The target is a peptide ABC transporter substrate-binding protein from Cyanobacteriota.

Target sequence: MIPTTKSIPELLREAQSEASPPDRQPIRILICGVPKGVENLVGYLHVLGFAEVGEWSPPLPSPIEGEVIRILTRYYMS

Starting minibinder sequence: PSEPEKIAELLRKILDKVAEFARKHPGAALEMAKRKKKGKVYIYVEPENPDEEIDEELLAELEKLMDELAELLDAFNPYIIIEVEPKKNQ

The two are predicted to dock like this:
């Protein structure tokens, strides 16, 4: 049996393989859904200059079967 | 403006407001989500100090923006979670 469900905090830890700077707070945007819907939205945001495709995490498994999650991290000084 | 342009603009507004929240409440955690088009926006806030007054007007504006975003996302059938983590071990 292979566990296919992870909590959102667990998924965020995996996406944070890079350490955050100690004096900055990350803001994360998670786009969640079926792969086609997630990739379409990421693509639209790229065309509109919101974020480059490479700024998003690779598609990660979702707690919901059949869905994926891509995560964008932005850093703000506190 | 096209739907993707409206989505991008709303995301920028939400990020601006979340950054404002993070600057005003630097030790607080914030999590926002709306999983279904019909339903309530989930907003969770954990202040750094129990006596800290959280800017409720900011939270109300974020709730409204998340609702608007969820309406536009219907055609793509994704949902969005936005999260600010508190500062590490202060």
């Amino acid at each position: 049996m292979i566990p296919t469900t992870k909590s959102i905090p667990e998924l965020l830890r995996e996406a944070q393989s890079e350490a955050s700077p100690p004096d900055r707070q990350p803001i994360r945007i998670l786009i969640c859904g079926v792969p086609k819907g997630v990739e379409n939205l990421v693509g639209y945001l790229h065309v509109l200059g919101f974020a480059e495709v490479g700024e998003w995490s690779p598609p990660l498994p979702s707690p919901i079967e059949g869905e994926v999650i891509r995560i964008l991290t932005r850093y703000y000084m506190s | 403006p096209s739907e993707p342009e409206k989505i991008a603009e709303l995301l920028r507004k939400i990020l601006d407001k979340v950054a404002e929240f993070a600057r005003k409440h630097p030790g607080a955690a914030l999590e926002m989500a709306k999983r279904k088009k019909k339903g309530k926006v989930y907003i969770y806030v954990e202040p750094e100090n129990p006596d800290e007054e959280i800017d409720e007007e900011l939270l109300a504006e974020l709730e409204k923006l998340m609702d608007e975003l969820a309406e536009l996302l219907d055609a793509f059938n994704p949902y969005i979670i936005i999260e600010v983590e508190p500062k590490k071990n202060q």

All structures and changes in binding described here are computational predictions, untested by experiment.

## Step 1: A19L and I82V

Ala19, in the binder's first helix, rests against target Tyr76, while Ile82, in its third strand, only grazes target Ile27, Arg28 and Ile29. With A19L and I82V together, computed binding is essentially unchanged, and the starting design remains the current lead. Leu19 still meets Tyr76, and Val82 stays marginal. Elsewhere, binder Glu85 gains contact with target Pro26 and binder Leu73 leaves target Leu41.

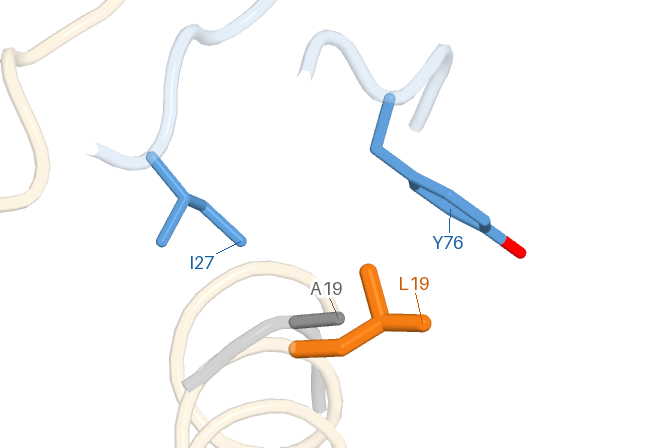
A19L near target Ile27 and Tyr76, with the old side chain in gray, the new one in orange and target residues in blue. Throughout, dashed lines are the polar contacts of just the one model drawn; some don't hold up in repeat predictions, and the text doesn't count them.

## Step 2: P26N and E83I

P26N alters a binder loop residue that brushes target Gln25. E83I replaces a strand glutamate that touches target Leu12 and pairs its backbone with target Arg28. Predicted affinity holds level, and neither mutation is kept. Asn26 has no stable partner, while Ile83 retains the glutamate's contacts and adds target Leu30. The backbone hydrogen bond, which survives the exchange, may matter more here than the side chain.

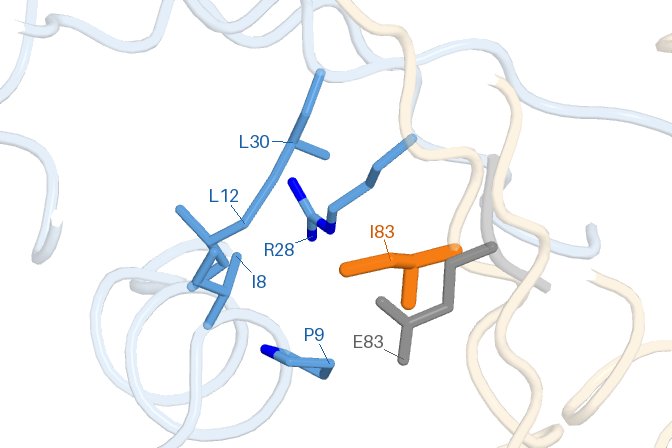
E83I beside target Leu12, Arg28 and Leu30.

## Step 3: L15Y

Binder Leu15 lies in the first helix against target Ile29 and Phe50. The predicted effect of L15Y is neutral, so leucine stays. The longer tyrosine reaches target Ile27 and Arg74 instead and hydrogen-bonds to the backbone of target Tyr75, while binder Ala22 and Arg23 meet target Tyr76. These gains plausibly just offset the hydrophobic packing given up.

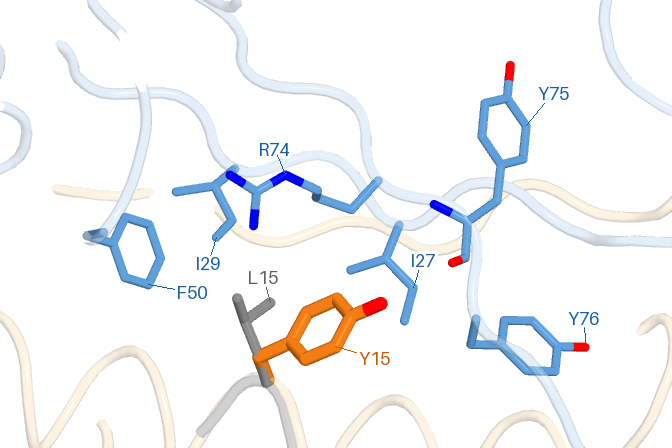
L15Y among target Ile27, Ile29, Phe50, Arg74 and Tyr75.

## Step 4: R35K

R35K exchanges one positive side chain for another in a binder loop, where Arg35 makes glancing contact with target Ile64. Computed binding hardly moves, and the current lead stands. Lys35 is just as peripheral, which probably explains why the exchange matters so little.

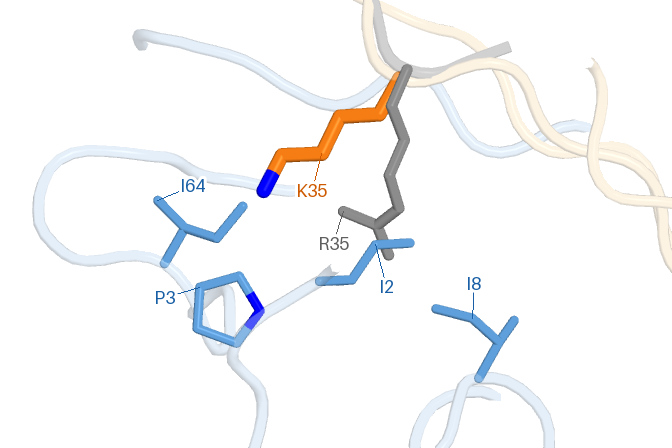
R35K with target Ile2, Pro3, Ile8 and Ile64.

## Step 5: I80L

Ile80, in the binder's third strand, sits against target Ile31. Replacing it with its isomer leucine leaves predicted affinity about the same, and the mutation is not retained. Leu80 touches target Ile29 as well as Ile31. Either aliphatic shape seems adequate to cover this hydrophobic stretch of the target strand.

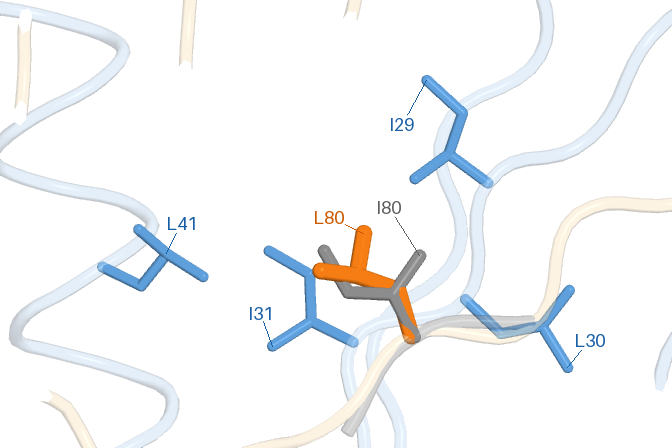
I80L near target Ile29, Leu30, Ile31 and Leu41.

## Step 6: R35V and E83Q

R35V and E83Q remove the charges from binder Arg35, at the fringe of target Ile64, and binder Glu83, which contacts target Leu12 and Arg28. The modelled interface neither improves nor deteriorates appreciably, and both mutations are dropped. Val35 makes no lasting contact, and Gln83 loses Leu12 but keeps the backbone bond to Arg28. Neither charge appears essential.

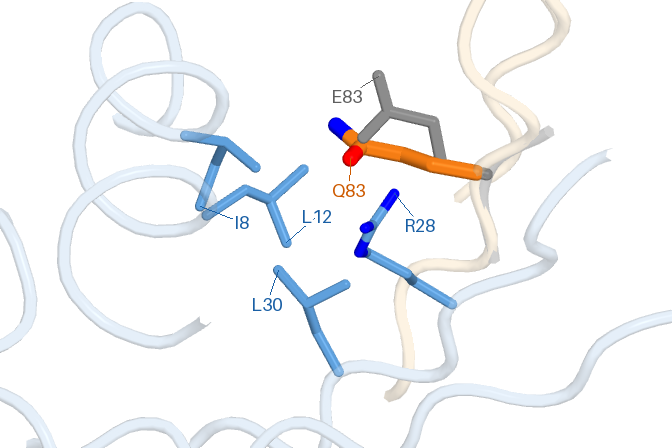
E83Q alongside target Ile8, Leu12, Arg28 and Leu30.

## Step 7: A19V

A19V enlarges the binder alanine that faces target Tyr76. Predicted affinity rises, and this variant becomes the current lead. Val19 has the same partner, so the pattern of contacts does not explain the gain, although its extra methyl groups may cover the aromatic ring more fully. Leucine brought no such benefit in step 1, perhaps because it fits less well or because I82V masked its effect.

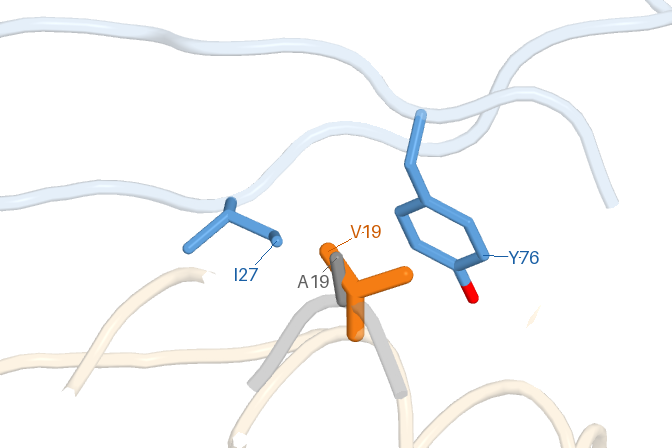
A19V next to target Ile27 and Tyr76.

## Step 8: A8V and P50S

A8V changes a residue of the binder's first helix that touches target Leu48, and P50S changes a loop residue with no persistent target contact. The pair is predicted to strengthen binding, and both are carried forward. Val8 spans target Leu48 and Phe50, whereas Ser50 remains unengaged. Fuller coverage of this hydrophobic patch is the likelier cause, though neither mutation is tested alone.

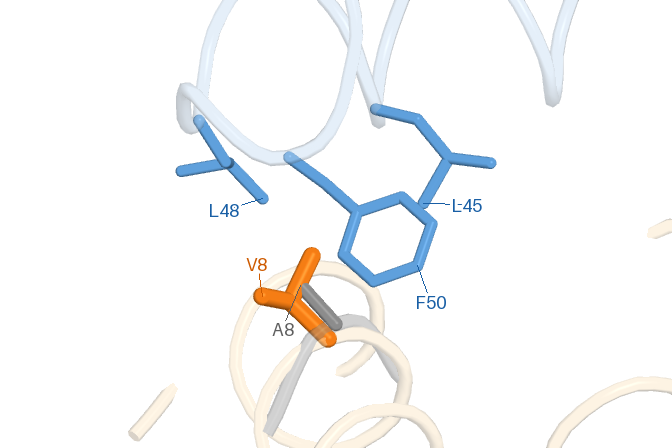
A8V facing target Leu45, Leu48 and Phe50.

## Step 9: L73W and Y79I

Leu73, in the binder's second helix, contacts target Leu41, while binder Tyr79 lies against target Cys32 and hydrogen-bonds to it through the backbone. On introducing L73W and Y79I, computed binding goes down, and the pair is discarded. Trp73 still reaches Leu41, but Ile79 keeps only the backbone bond. Binder Ile7 and Ile80 also lose target Leu41 and Ile31, respectively. The bulky indole may displace its neighbours, but the two effects cannot be separated.

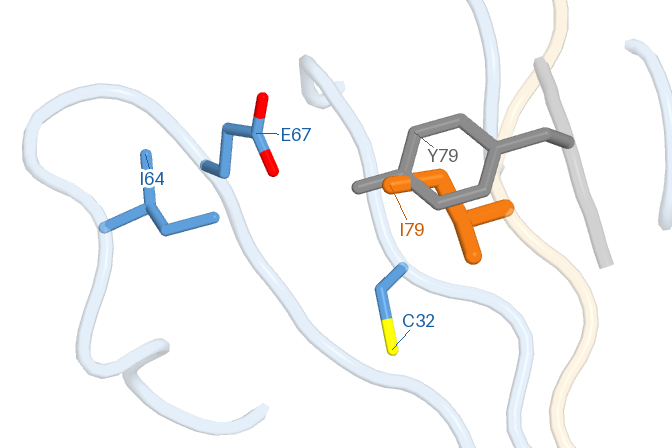
Y79I with target Cys32, Ile64 and Glu67.

## Step 10: V8W and P78F

V8W and P78F place aromatic rings at binder Val8, which touches target Leu48 and Phe50, and binder Pro78, a third-strand residue against target Gly37 and Leu41. Predicted affinity falls sharply, so the current lead is unchanged. Trp8 keeps the same partners and Phe78 adds target Val38, but binder Ile81 loses target Cys32. One or both rings are probably too large for the space between the proteins.

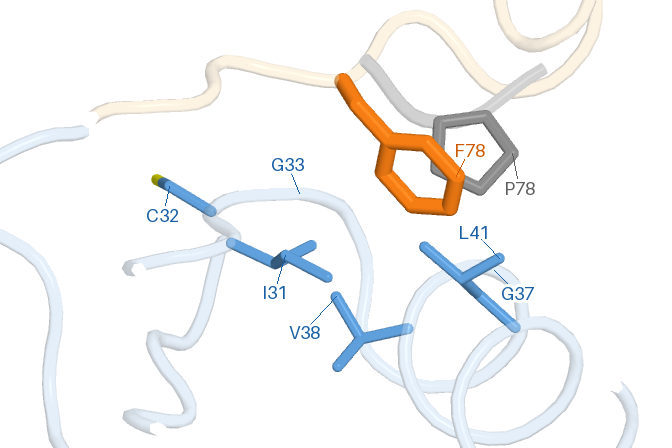
P78F among target Ile31, Gly37, Val38 and Leu41.

## Step 11: V84L

V84L lengthens a side chain of the binder's third strand that rests on target Ile27. The predicted effect is negative, and valine is retained. Leu84 contacts target Gln25 instead, while binder Glu85 gains hydrogen bonds with target Gln25 and Pro26 and a salt bridge with target Arg28. These polar interactions apparently fail to compensate for the lost hydrophobic contact, and leucine also favors strands less than valine does.

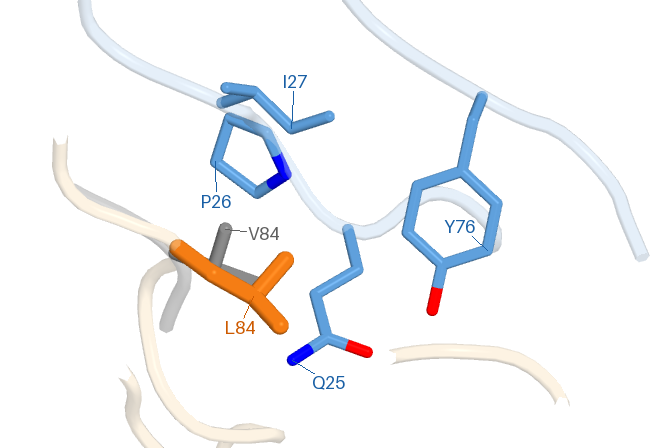
V84L near target Gln25, Pro26, Ile27 and Tyr76, with the old binder superimposed on the new pose.

## Step 12: Y44K

The binder's own Tyr44, in its second strand, has no consistent contact with the target. Y44K is predicted to weaken binding and is set aside. Lys44 does not engage the target either, so the contacts offer no explanation. The tyrosine may help support the binder's fold.

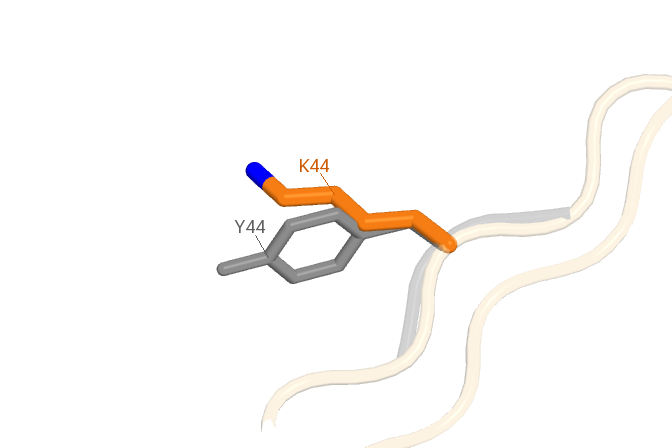
Y44K, with the old binder overlaid on the new pose and no target residue close enough to show.

## Step 13: P78V

P78V replaces the binder proline beside target Gly37 and Leu41 with a small branched residue. The modelled interface improves, making this the current lead. Val78 fits against target Ile31, Gly37 and Val38. Binder Asn77 forms a backbone hydrogen bond with target Val34, and binder Phe76 gains target Asn40 and Leu41, although binder Leu73 loses Leu41. Removing the proline ring probably lets the backbone pairing extend, while valine suits both the strand and the limited space.

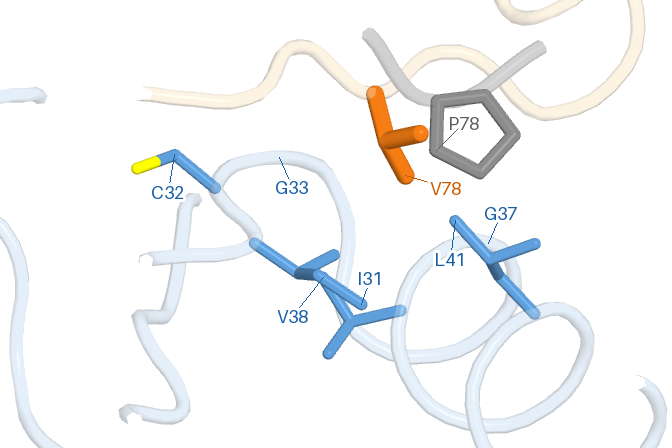
P78V surrounded by target Ile31, Gly37, Val38 and Leu41.

## Step 14: I81V and I82E

Binder Ile81 pairs its backbone with target Leu30 and packs against both Leu30 and Cys32, while binder Ile82 skims target Ile27 and Arg28. With I81V and I82E, computed binding goes down steeply, and neither is adopted. Val81 touches only target Ile8, its backbone bond gone, and Glu82 scarcely reaches Ile27. Binder Val84 and Arg23 also lose target Ile27 and Tyr76, respectively. The strand seems to loosen, whether from the shorter side chain, the charge near hydrophobic residues, or both.

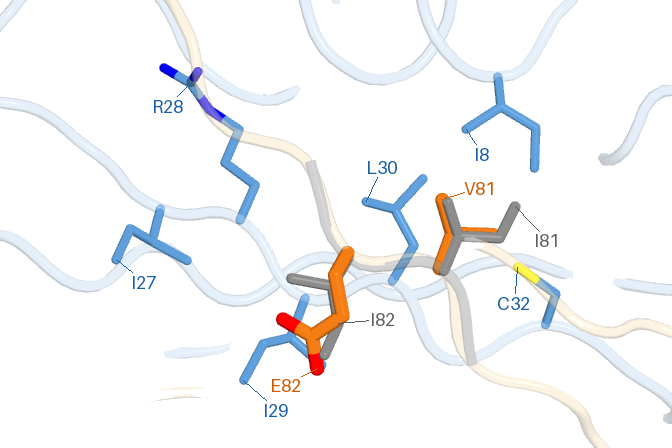
I81V and I82E with target Ile8, Ile27, Arg28, Leu30 and Cys32.

## Step 15: F76S

Phe76, in the binder's second helix, covers target Asn40, Leu41 and Tyr44, and F76S removes its ring. Predicted affinity changes little, and the current lead keeps phenylalanine. Ser76 only brushes target Val34 and Gly37, while binder Ile7 loses target Leu41 and binder Val78 loses target Ile31. The contacts do not account for this tolerance, which suggests that the ring contributes less than its reach implies.

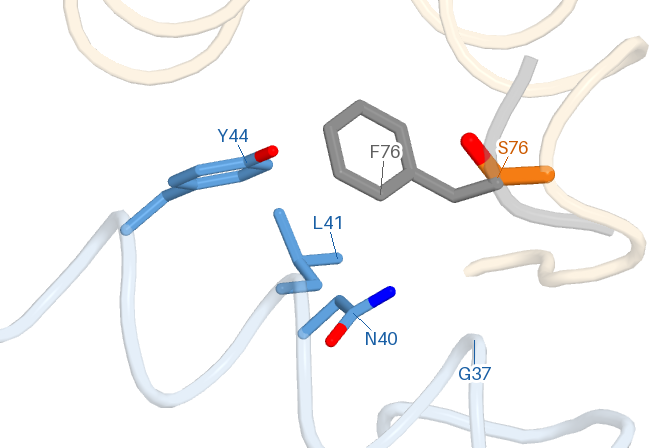
F76S opposite target Gly37, Asn40, Leu41 and Tyr44.

## Step 16: I82E and K87N

I82E, at the binder position bordering target Ile27 and Arg28, is now combined with K87N. Binder Lys87 lies in a loop against target Gln25 and Ser78, hydrogen-bonding to the latter. The modelled interface deteriorates, and the pair is rejected. Glu82 remains marginal, while Asn87 hydrogen-bonds to Gln25 and loses Ser78. The glutamate is a plausible cause because it also features in step 14, but it is never tested alone.

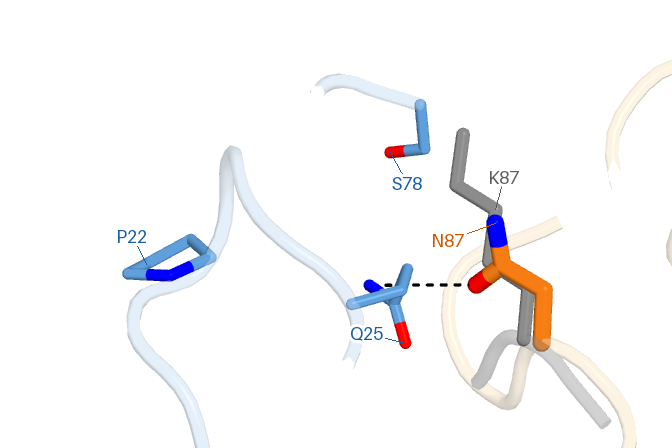
K87N close to target Pro22, Gln25 and Ser78.

## Step 17: V19A

V19A restores the original alanine where binder Val19 meets target Tyr76. Predicted affinity falls, so valine stays. Ala19 still touches the ring, but binder Arg23 shifts from Tyr76 to target Ser78. Together with step 7, this supports the inference that valine fills the space beside the tyrosine better than a lone methyl group.

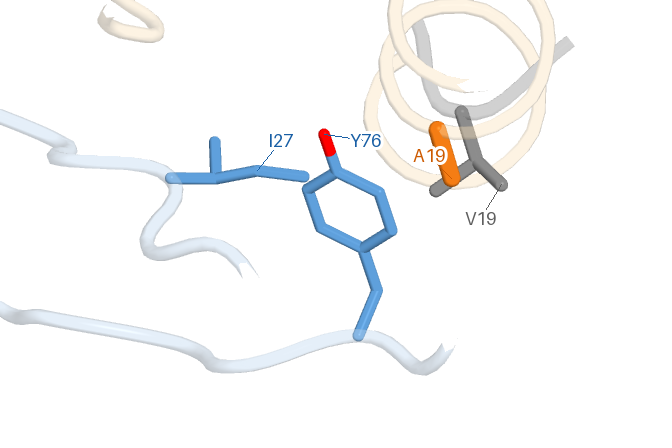
V19A beside target Ile27 and Tyr76.

## Step 18: V78L

Binder Val78 sits among target Ile31, Gly37 and Val38, and V78L extends it by one carbon. The mutation is predicted to weaken binding and is not kept. Leu78 adds target Gly33 and Leu41, but the backbone bond between binder Asn77 and target Val34 disappears, and binder Phe76 loses Leu41. The longer side chain may wedge the chains apart even as it touches more of the target.

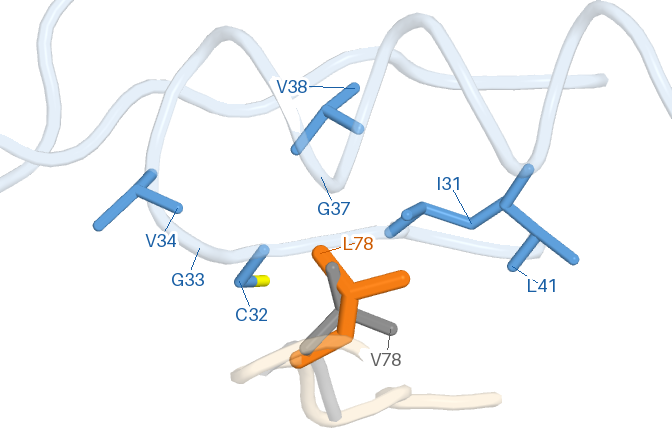
V78L among target Ile31, Gly33, Val34, Gly37, Val38 and Leu41.

## Step 19: Y79N

Y79N puts a small polar residue in place of binder Tyr79, which both packs against target Cys32 and pairs with its backbone. Computed binding stays roughly level, leaving the current lead in place. Asn79 preserves only the backbone bond. Among other shifts, binder Lys36 gains a salt bridge with target Glu67, and binder Asn77 loses its bond to target Val34. These changes may balance, and loss of the ring alone seems unlikely to explain step 9.

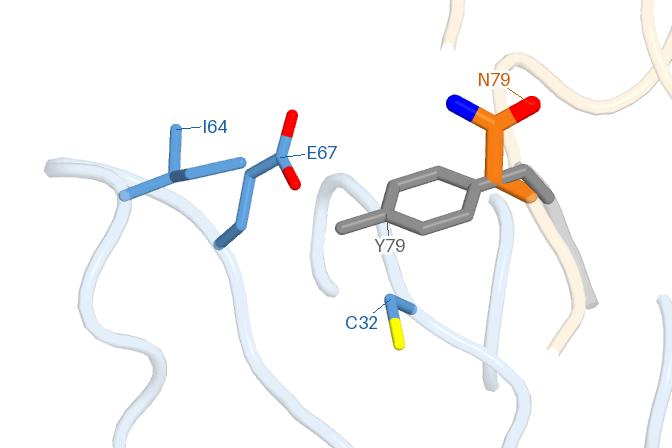
Y79N near target Cys32, Ile64 and Glu67.

## The final design and the target's preferences

The best design is that of step 13, carrying A8V, A19V, P50S and P78V. Its predicted binding is far better than that of the starting design, and its interface is modelled with confidence.

Final sequence: PSEPEKIVELLRKILDKVVEFARKHPGAALEMAKRKKKGKVYIYVEPENSDEEIDEELLAELEKLMDELAELLDAFNVYIIIEVEPKKNQ

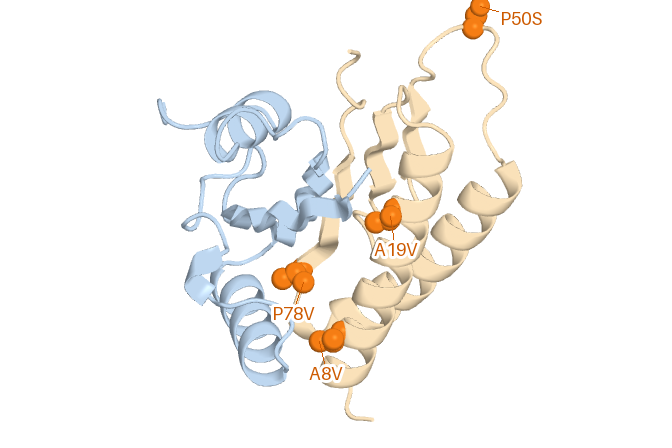
The final complex, with the target in pale blue, the binder in pale orange and side chains that differ from the start as orange spheres.

The predictions favor a binder that lays a hydrophobic helix across the target and pairs a strand with it. On the helix, binder Val8, Leu11 and Leu15 cover the patch formed by target Ile29, Leu45, Leu48 and Phe50, while binder Val19 meets target Tyr76. Compact branched side chains are preferred to alanine at position 19 and probably at position 8.

On the strand, binder positions 79, 81 and 83 form backbone bonds with target Cys32, Leu30 and Arg28, and positions 79 and 83 tolerate quite different side chains. The models favor valine over proline or leucine at position 78, valine over leucine at 84, and isoleucine or leucine at 80. They also support keeping binder Tyr44 and, on the evidence of paired mutations only, Ile81, Ile82 and Lys87.

With the same caveat about pairs, the predictions argue against large aromatics at binder positions 8, 73 and 78 and against a negative charge at 82. Overall, they appear to reward close hydrophobic fit and intact strand pairing more than additional contacts.